The surface this binder is meant to cover lies on a carboxymuconolactone decarboxylase family protein from Pseudomonadota. It combines helical stretches with a loop, offering a mixture of oily side chains, polar side chains and backbone.

Target sequence: MARTTALKPEQVPADSKPTLDAFTKNIGFTPNMMAAFAQSPIAFNAWATLLGSLSKTLDVKTRDSIGLAVSEVNGCNYCLTVHSFTAEHMAKLPADEIILARKGHANDPKRDAAVQFARKVT

Starting minibinder, 63 residues: QSIMERAREKIREVREKHGDDPRAYLKLAMRFFDMAQEARLEGRDRDSDRYFDAGYMALEAAN

This is the structural model for those sequences.
Amino acid sequence: MARTTALKPEQVPADSKPTLDAFTKNIGFTPNMMAAFAQSPIAFNAWATLLGSLSKTLDVKTRDSIGLAVSEVNGCNYCLTVHSFTAEHMAKLPADEIILARKGHANDPKRDAAVQFARKVT
Amino acid sequence: QSIMERAREKIREVREKHGDDPRAYLKLAMRFFDMAQEARLEGRDRDSDRYFDAGYMALEAAN
Repeated sequence: MARTTALKPEQVPADSKPTLDAFTKNIGFTPNMMAAFAQSPIAFNAWATLLGSLSKTLDVKTRDSIGLAVSEVNGCNYCLTVHSFTAEHMAKLPADEIILARKGHANDPKRDAAVQFARKVT
Repeated sequence: QSIMERAREKIREVREKHGDDPRAYLKLAMRFFDMAQEARLEGRDRDSDRYFDAGYMALEAAN
């Protein structure tokens, strides 16, 4: 049965723990929404694998643009807030490009193609 | 002490310890967003709104 409430780390399925522990170590605590996501180990681990693969193959501006587009489609305001912040302060994406990414577009043709593809498969 | 006063104190602590490092402000904001979610689940909607405000204030402090 799906759970709708965030769980403590010890209540997380065993198959999700290595992935969740890696995120917790990097962040410094376990966000409630992450622990809730981890209740679905197959989906959680697939998402984490995709994220790790994208970080190895795409530049940071493209990764954050994809994050914005996907978060918009999913309606995840938390994700939008985080990706908007990292896009602005870490990737140094201009404000107009952040708006485009949320709409599934980018000015750079390569980034635009990647963002449109990610949006369509979400 | 109000939620916003505690948030301002935590932001000052982050700036003193971590300077302008945007990761520190993001981590602080994520903690406040967790507190907002917990307050919402417990039916404390006003506290939840204040914790959301605190999270956004922490993000703005990175500028």

Every structure and effect here comes from comparing computed models, and none is measured. Each candidate is made from the parent sequence, the best binder so far, and all mutations are in the binder.

Problem: Would you keep the N63Y candidate or drop it?

Solution: Drop it; predicted binding suffers. The terminal amide becomes an aromatic ring, but neither version docks reliably, so contacts offer no explanation.

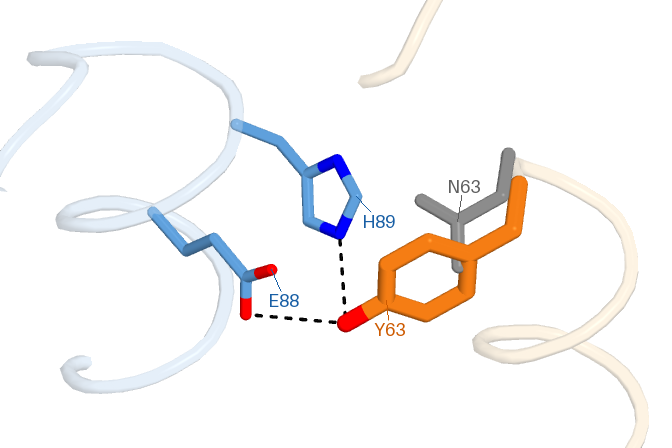
N63Y with target E88 and H89, showing the old side chain in gray, the new in orange and the target in blue. In every panel, a dashed line is a polar contact in that particular model; a bond that most other predictions lack is treated as absent in the text.

Problem: Which direction does binding move with Y56W/N63S?

Solution: Downward, by prediction. A larger ring in helix 3 and a smaller terminal residue still leave the binder's placement uncertain.

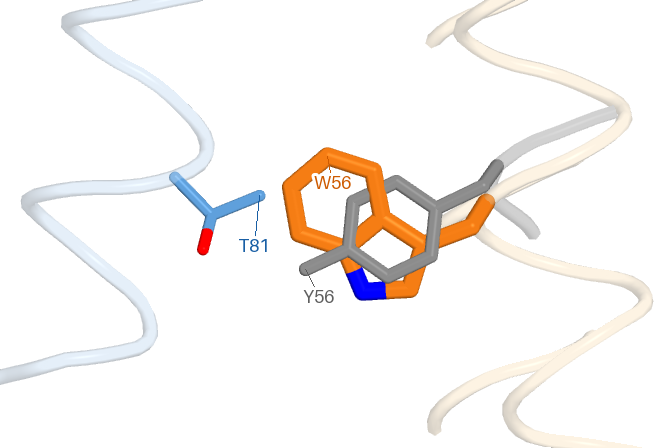
Y56W with target T81.

Problem: What does L59F do to the strength of the complex?

Solution: It is predicted to weaken it. This helix 3 position stays hydrophobic while turning aromatic, and no trustworthy arrangement emerges to tell us why that hurts.

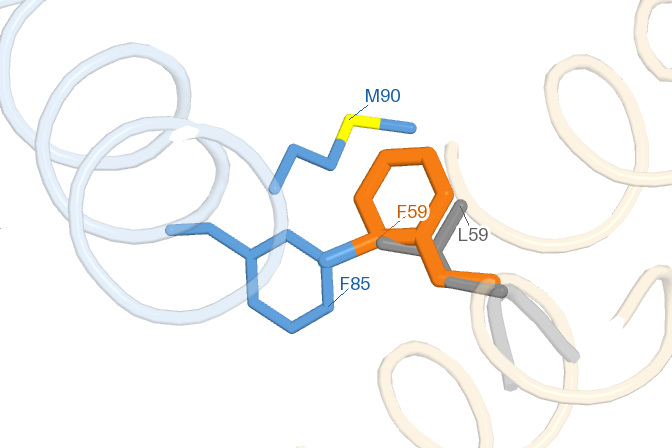
L59F with target F85 and M90.

Problem: Would P22Y/D34T be preferred over the parent sequence for engaging the target?

Solution: No, the parent is expected to bind better. Helix 2 loses a proline and a negative charge, yet the complex remains unresolved.

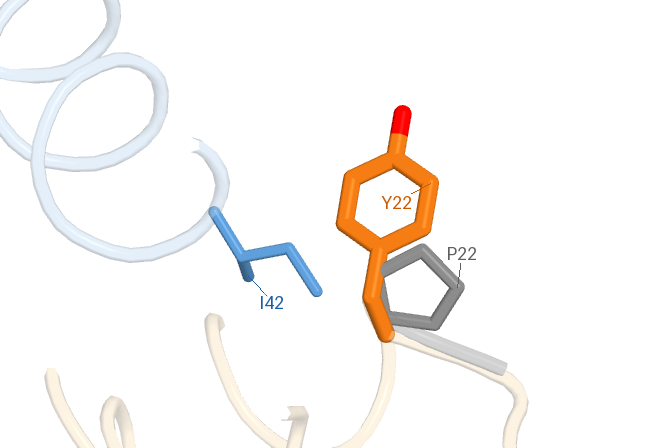
P22Y with target I42.

Problem: Does R23E/D34E/N63D improve complementarity at the interface?

Solution: No, modelled binding worsens. Helix 2 and the terminus become more negative, but without a dependable structure we cannot blame any particular repulsion.

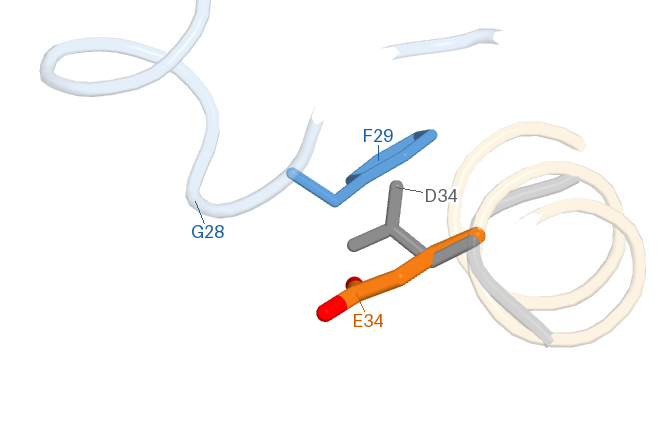
D34E with target G28 and F29.

Problem: How does P22A/E38T stack up against the parent sequence?

Solution: Ahead of it in predicted binding, so it becomes the parent. The binder now has a well-defined seat, with helix 2 placing A22 against target F85 and H89 while T38 hydrogen bonds to target N32. A small methyl group may suit those rings, and a short, neutral hydroxyl side chain may suit the amide, though we cannot divide the credit.

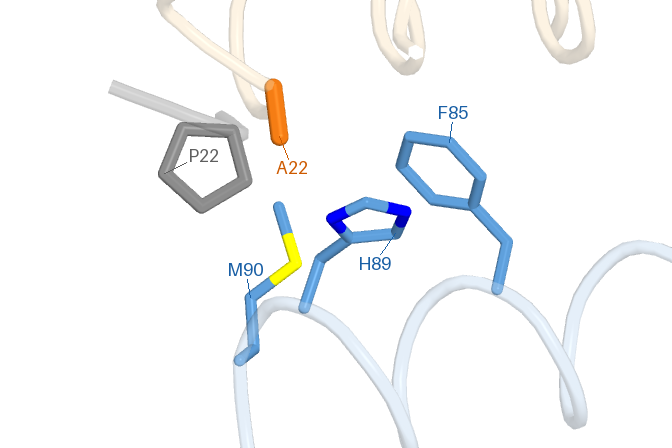
P22A with target F85, H89 and M90.

Problem: Would you keep M30F or drop it?

Solution: Drop it; computed binding suffers badly. In the parent, M30 of helix 2 nestles against target F29 and V82, whereas the candidate cannot be placed reliably. A rigid ring probably fits poorly where flexible methionine can adapt.

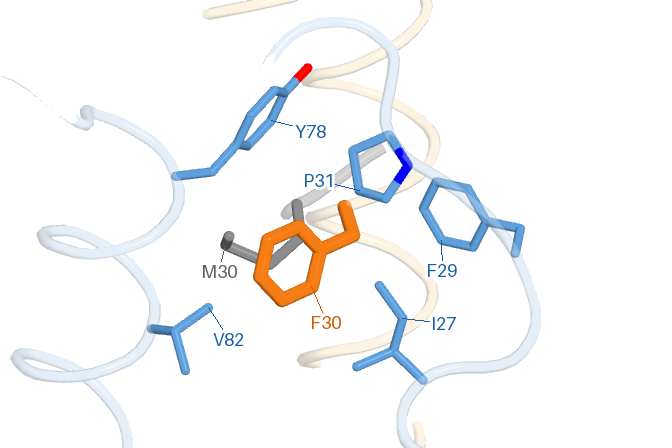
M30F with target F29, Y78 and V82.

Problem: Which way does binding move with R23M/L41T?

Solution: Sharply downward in the prediction. Toward opposite ends of helix 2, R23 rests on target M90, and L41 on target T4 and M33. With both replaced, docking becomes uncertain, perhaps because one or both supports are disturbed.

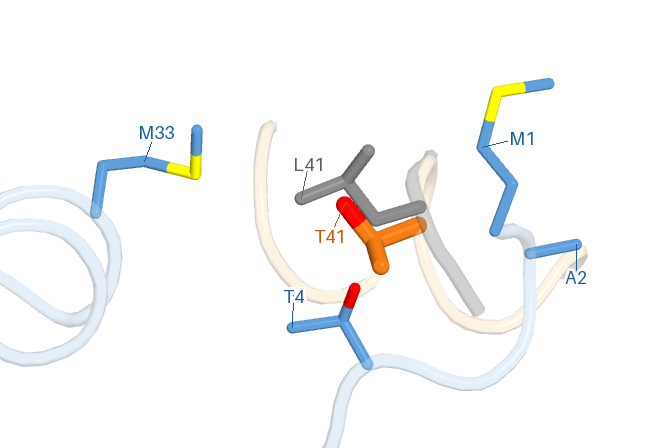
L41T with target T4 and M33, overlaid on the earlier design's pose.

Problem: What does A29G/F33P/D34N do to the strength of the complex?

Solution: It strengthens the modelled complex, and all three helix 2 mutations carry forward. Where A29 has no lasting contact, the G29 backbone hydrogen bonds to target Y78, as does the backbone of G55 in helix 3. P33 keeps the packing against target Y78 but gives up target V82, which also loses binder M30 and gains binder L59. N34 preserves the aspartate's contacts with target F29, P31 and N32.

Glycine and proline usually cost a helix stability. Here the smaller residues may make room for the target's tyrosine, although no single mutation is isolated.

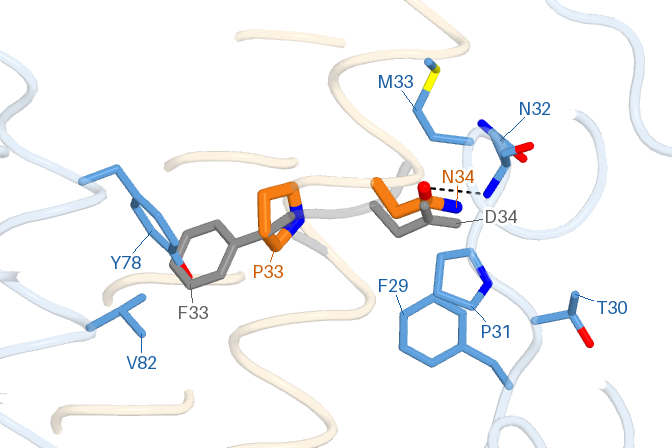
D34N and F33P with target F29, P31, N32, Y78 and V82.

Problem: Would M30V/F52E be preferred over the parent sequence?

Solution: No, the parent is predicted to bind far better. V30 still meets target F29, but E52 in helix 3 loses the phenylalanine's contact with target Y78, even as binder L59 picks up that tyrosine. Trading aromatic packing for a charge is a plausible cause, though valine may contribute.

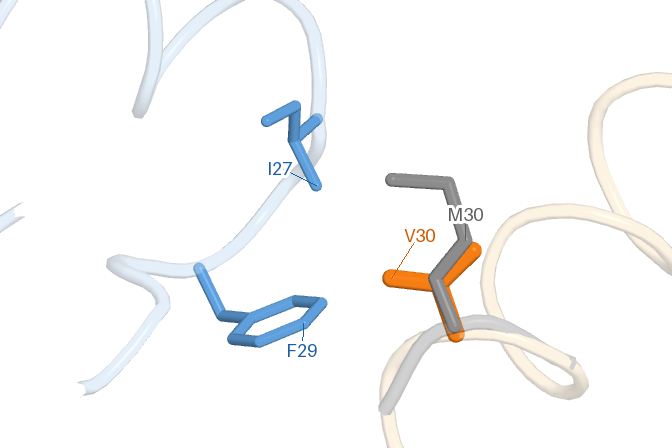
M30V with target I27 and F29.

Problem: Does A22P/R31L/P33F improve the fit to the target?

Solution: No, predicted binding worsens greatly, and the binder's position becomes unclear. In the parent, A22 touches target F85 and H89, R31 hydrogen bonds to the backbone of target G28, and P33 meets target Y78. Restoring phenylalanine might crowd that tyrosine, but any of the three could matter.

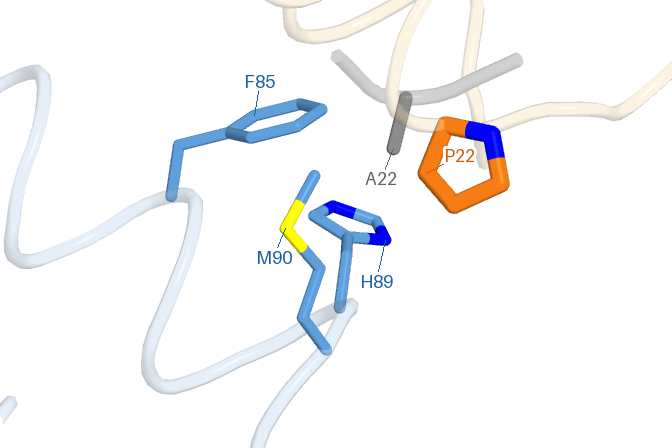
A22P with target F85, H89 and M90.

Problem: How does Q37H compare with the parent sequence on binding?

Solution: It comes out ahead in the models and is adopted. Q37 in helix 2 only grazes target N32 and M33, whereas H37 both lies against target N32 and hydrogen bonds to it. The ring likely presents a polar group more firmly than flexible glutamine does.

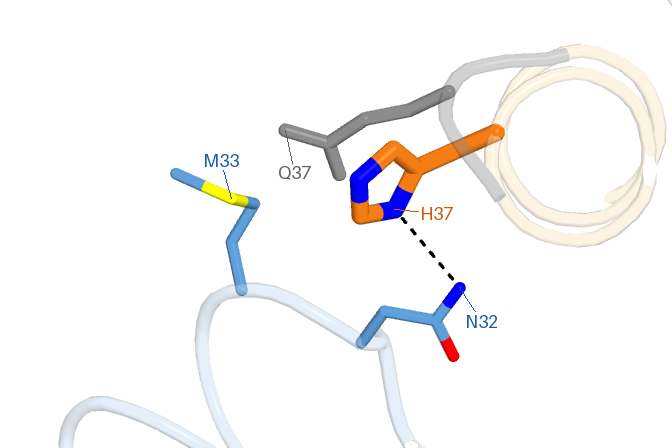
Q37H with target N32 and M33.

Problem: Would you keep G29A/Y56M or drop it?

Solution: Drop it; expected binding falls steeply. The parent holds target Y78 with the G29 backbone and the Y56 ring, which also reaches target T81, while the candidate has no settled placement. An added methyl may obstruct the target's tyrosine, and methionine may support it less well.

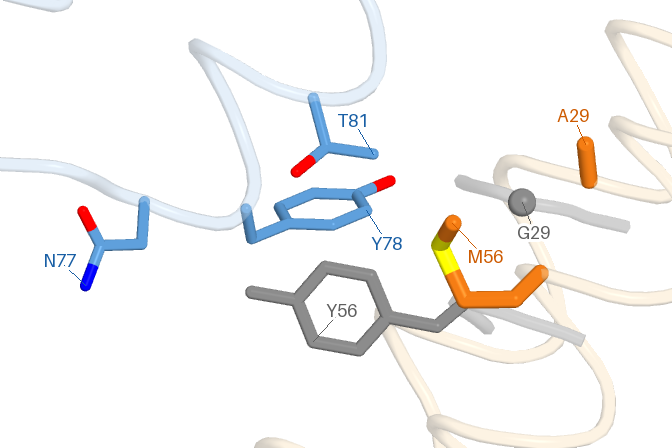
Y56M and G29A with target N77, Y78 and T81.

Problem: Which direction does binding move with D20G/A62Y?

Solution: Upward, as computed, giving a new parent. In helix 3, A62 reaches only target F85, but Y62 also covers target H89, which binder A22 relinquishes. Broader aromatic packing could explain the gain. Loop position 20 has no consistent contact before or after, though glycine could act indirectly.

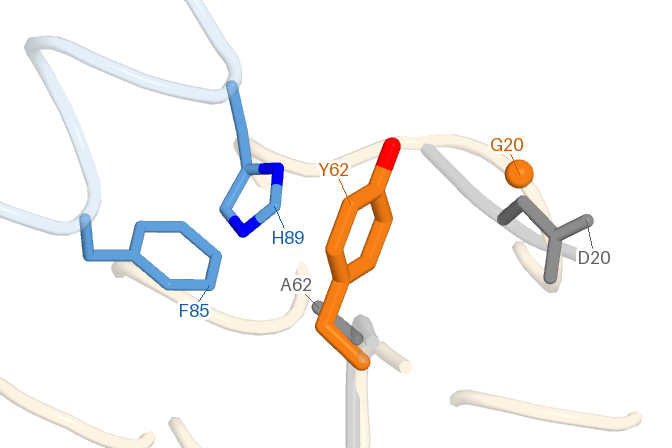
A62Y and D20G with target F85 and H89.

Problem: What does L26V/F52I/L59H do to the strength of the complex?

Solution: It weakens the predicted complex severely. In helix 2, V26 retains target F85 and T86 but loses target M90, and in helix 3, I52 loses target Y78. H59 adds target T81 while putting a polar ring against target V82 and F85. Together these changes suggest poorer hydrophobic packing.

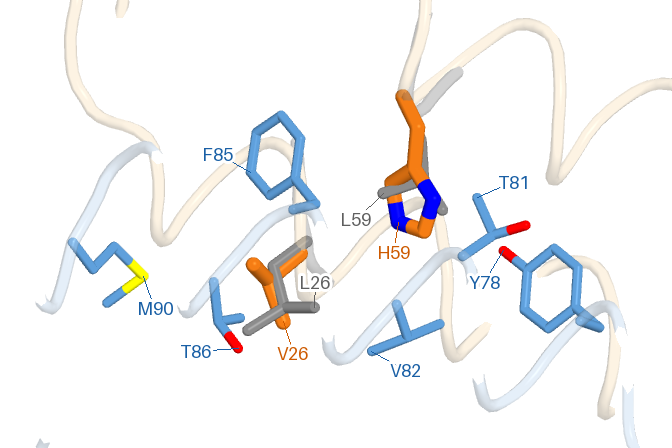
L59H and L26V with target T81, V82, F85, T86 and M90.

Problem: Would R31L/R40A be preferred for engaging the target?

Solution: No; the two sequences are predicted to bind about equally, so the parent stays. L31 keeps the arginine's contact with target F29 but loses the hydrogen bond to target G28, which therefore seems dispensable. Position 40, also in helix 2, makes no regular contact either way.

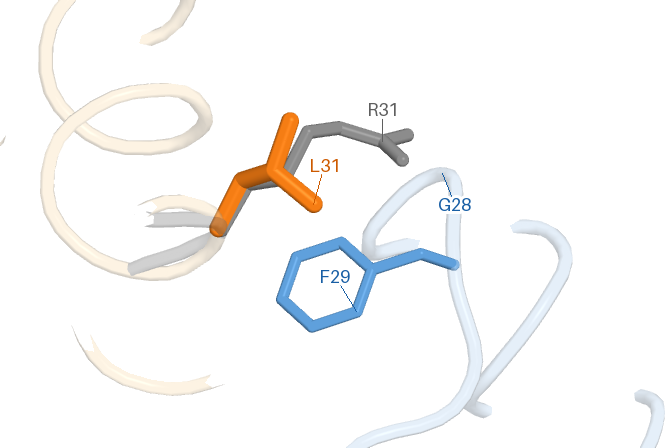
R31L with target G28 and F29.

Problem: Does L26F/L41E/Y56V improve complementarity at the interface?

Solution: No, modelled binding is much worse. F26 and V56 keep their predecessors' partners, and position 41 remains on the fringe. Elsewhere, binder Y25 gains target F85 and binder M30 gains target V82, but N34 loses packing and hydrogen bonds with target N32. The binder may have shifted at the expense of that polar anchor.

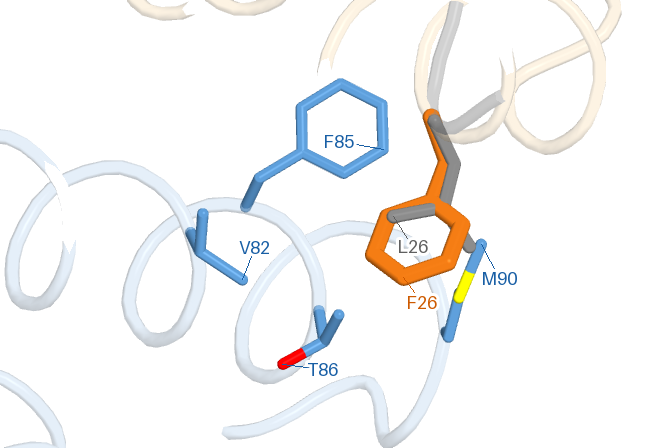
L26F with target V82, F85, T86 and M90.

Problem: How does R23Y/P33F/T38E stack up against the parent sequence?

Solution: Far behind it in predicted binding, with no reliable docking. In the parent, R23 hydrogen bonds to target N26, T38 does so to target N32, and P33 sits against target Y78. Disrupted hydrogen bonds and crowding of that tyrosine are both reasonable suspects.

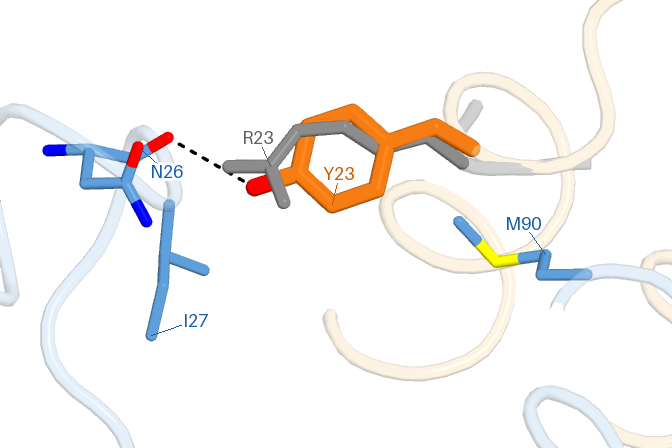
R23Y with target N26, I27 and M90.

Problem: Would you keep L26H/Y62W or drop it?

Solution: Drop it; predicted binding suffers heavily. The parent's L26 lies on target F85, T86 and M90, and its Y62 on target F85 and H89, but the candidate's orientation is uncertain. Histidine may be too polar for this patch, or tryptophan too bulky.

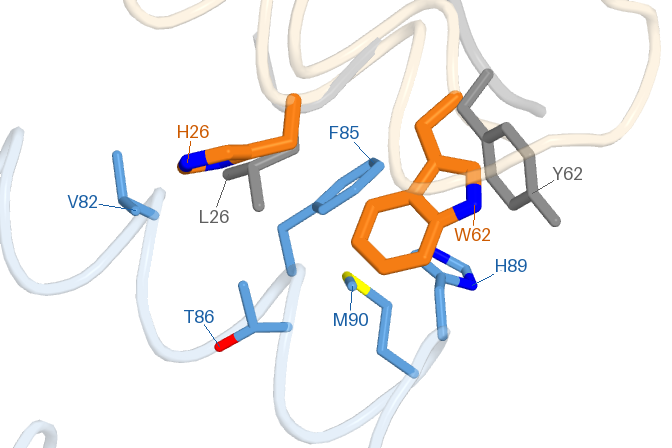
L26H and Y62W with target F85, T86, H89 and M90, overlaid on the earlier design's pose.

The best design carries D20G/P22A/A29G/F33P/D34N/Q37H/E38T/A62Y. It has a confidently modelled interface and is predicted to bind far better than the start.

Final sequence: QSIMERAREKIREVREKHGGDARAYLKLGMRFPNMAHTARLEGRDRDSDRYFDAGYMALEAYN

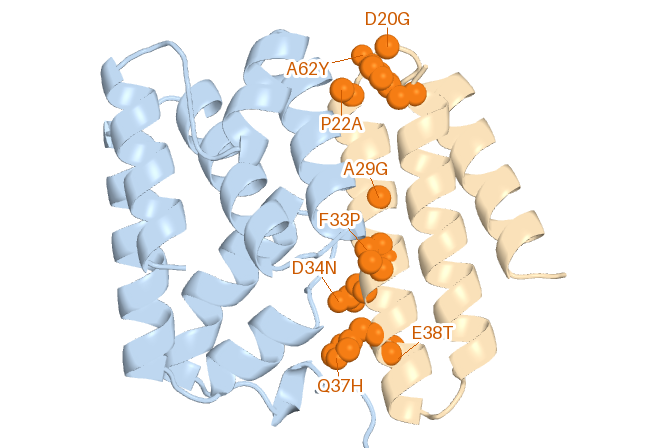
The whole final complex, with the target pale blue, the binder pale orange and the mutated side chains as orange spheres.

So what does this target want? Around target Y78, the predictions favor compact binder residues, G29 and P33, backbone hydrogen bonds from G29 and G55, and aromatic packing from F52 and Y56. Across target V82, F85, H89 and M90, they favor the binder's small A22, aliphatic L26 and L59, and aromatic Y62. Target N32 is best served by the polar binder trio N34, H37 and T38, while flexible binder M30 meets target F29 and binder R23 hydrogen bonds to target N26.

Binder positions 31 and 40 appear tolerant. The predictions argue against phenylalanine at binder position 30 and, less certainly because those mutations come in groups, against added bulk at 29 or 33, loss of the rings at 52 or 56, and replacement of the leucine at 26.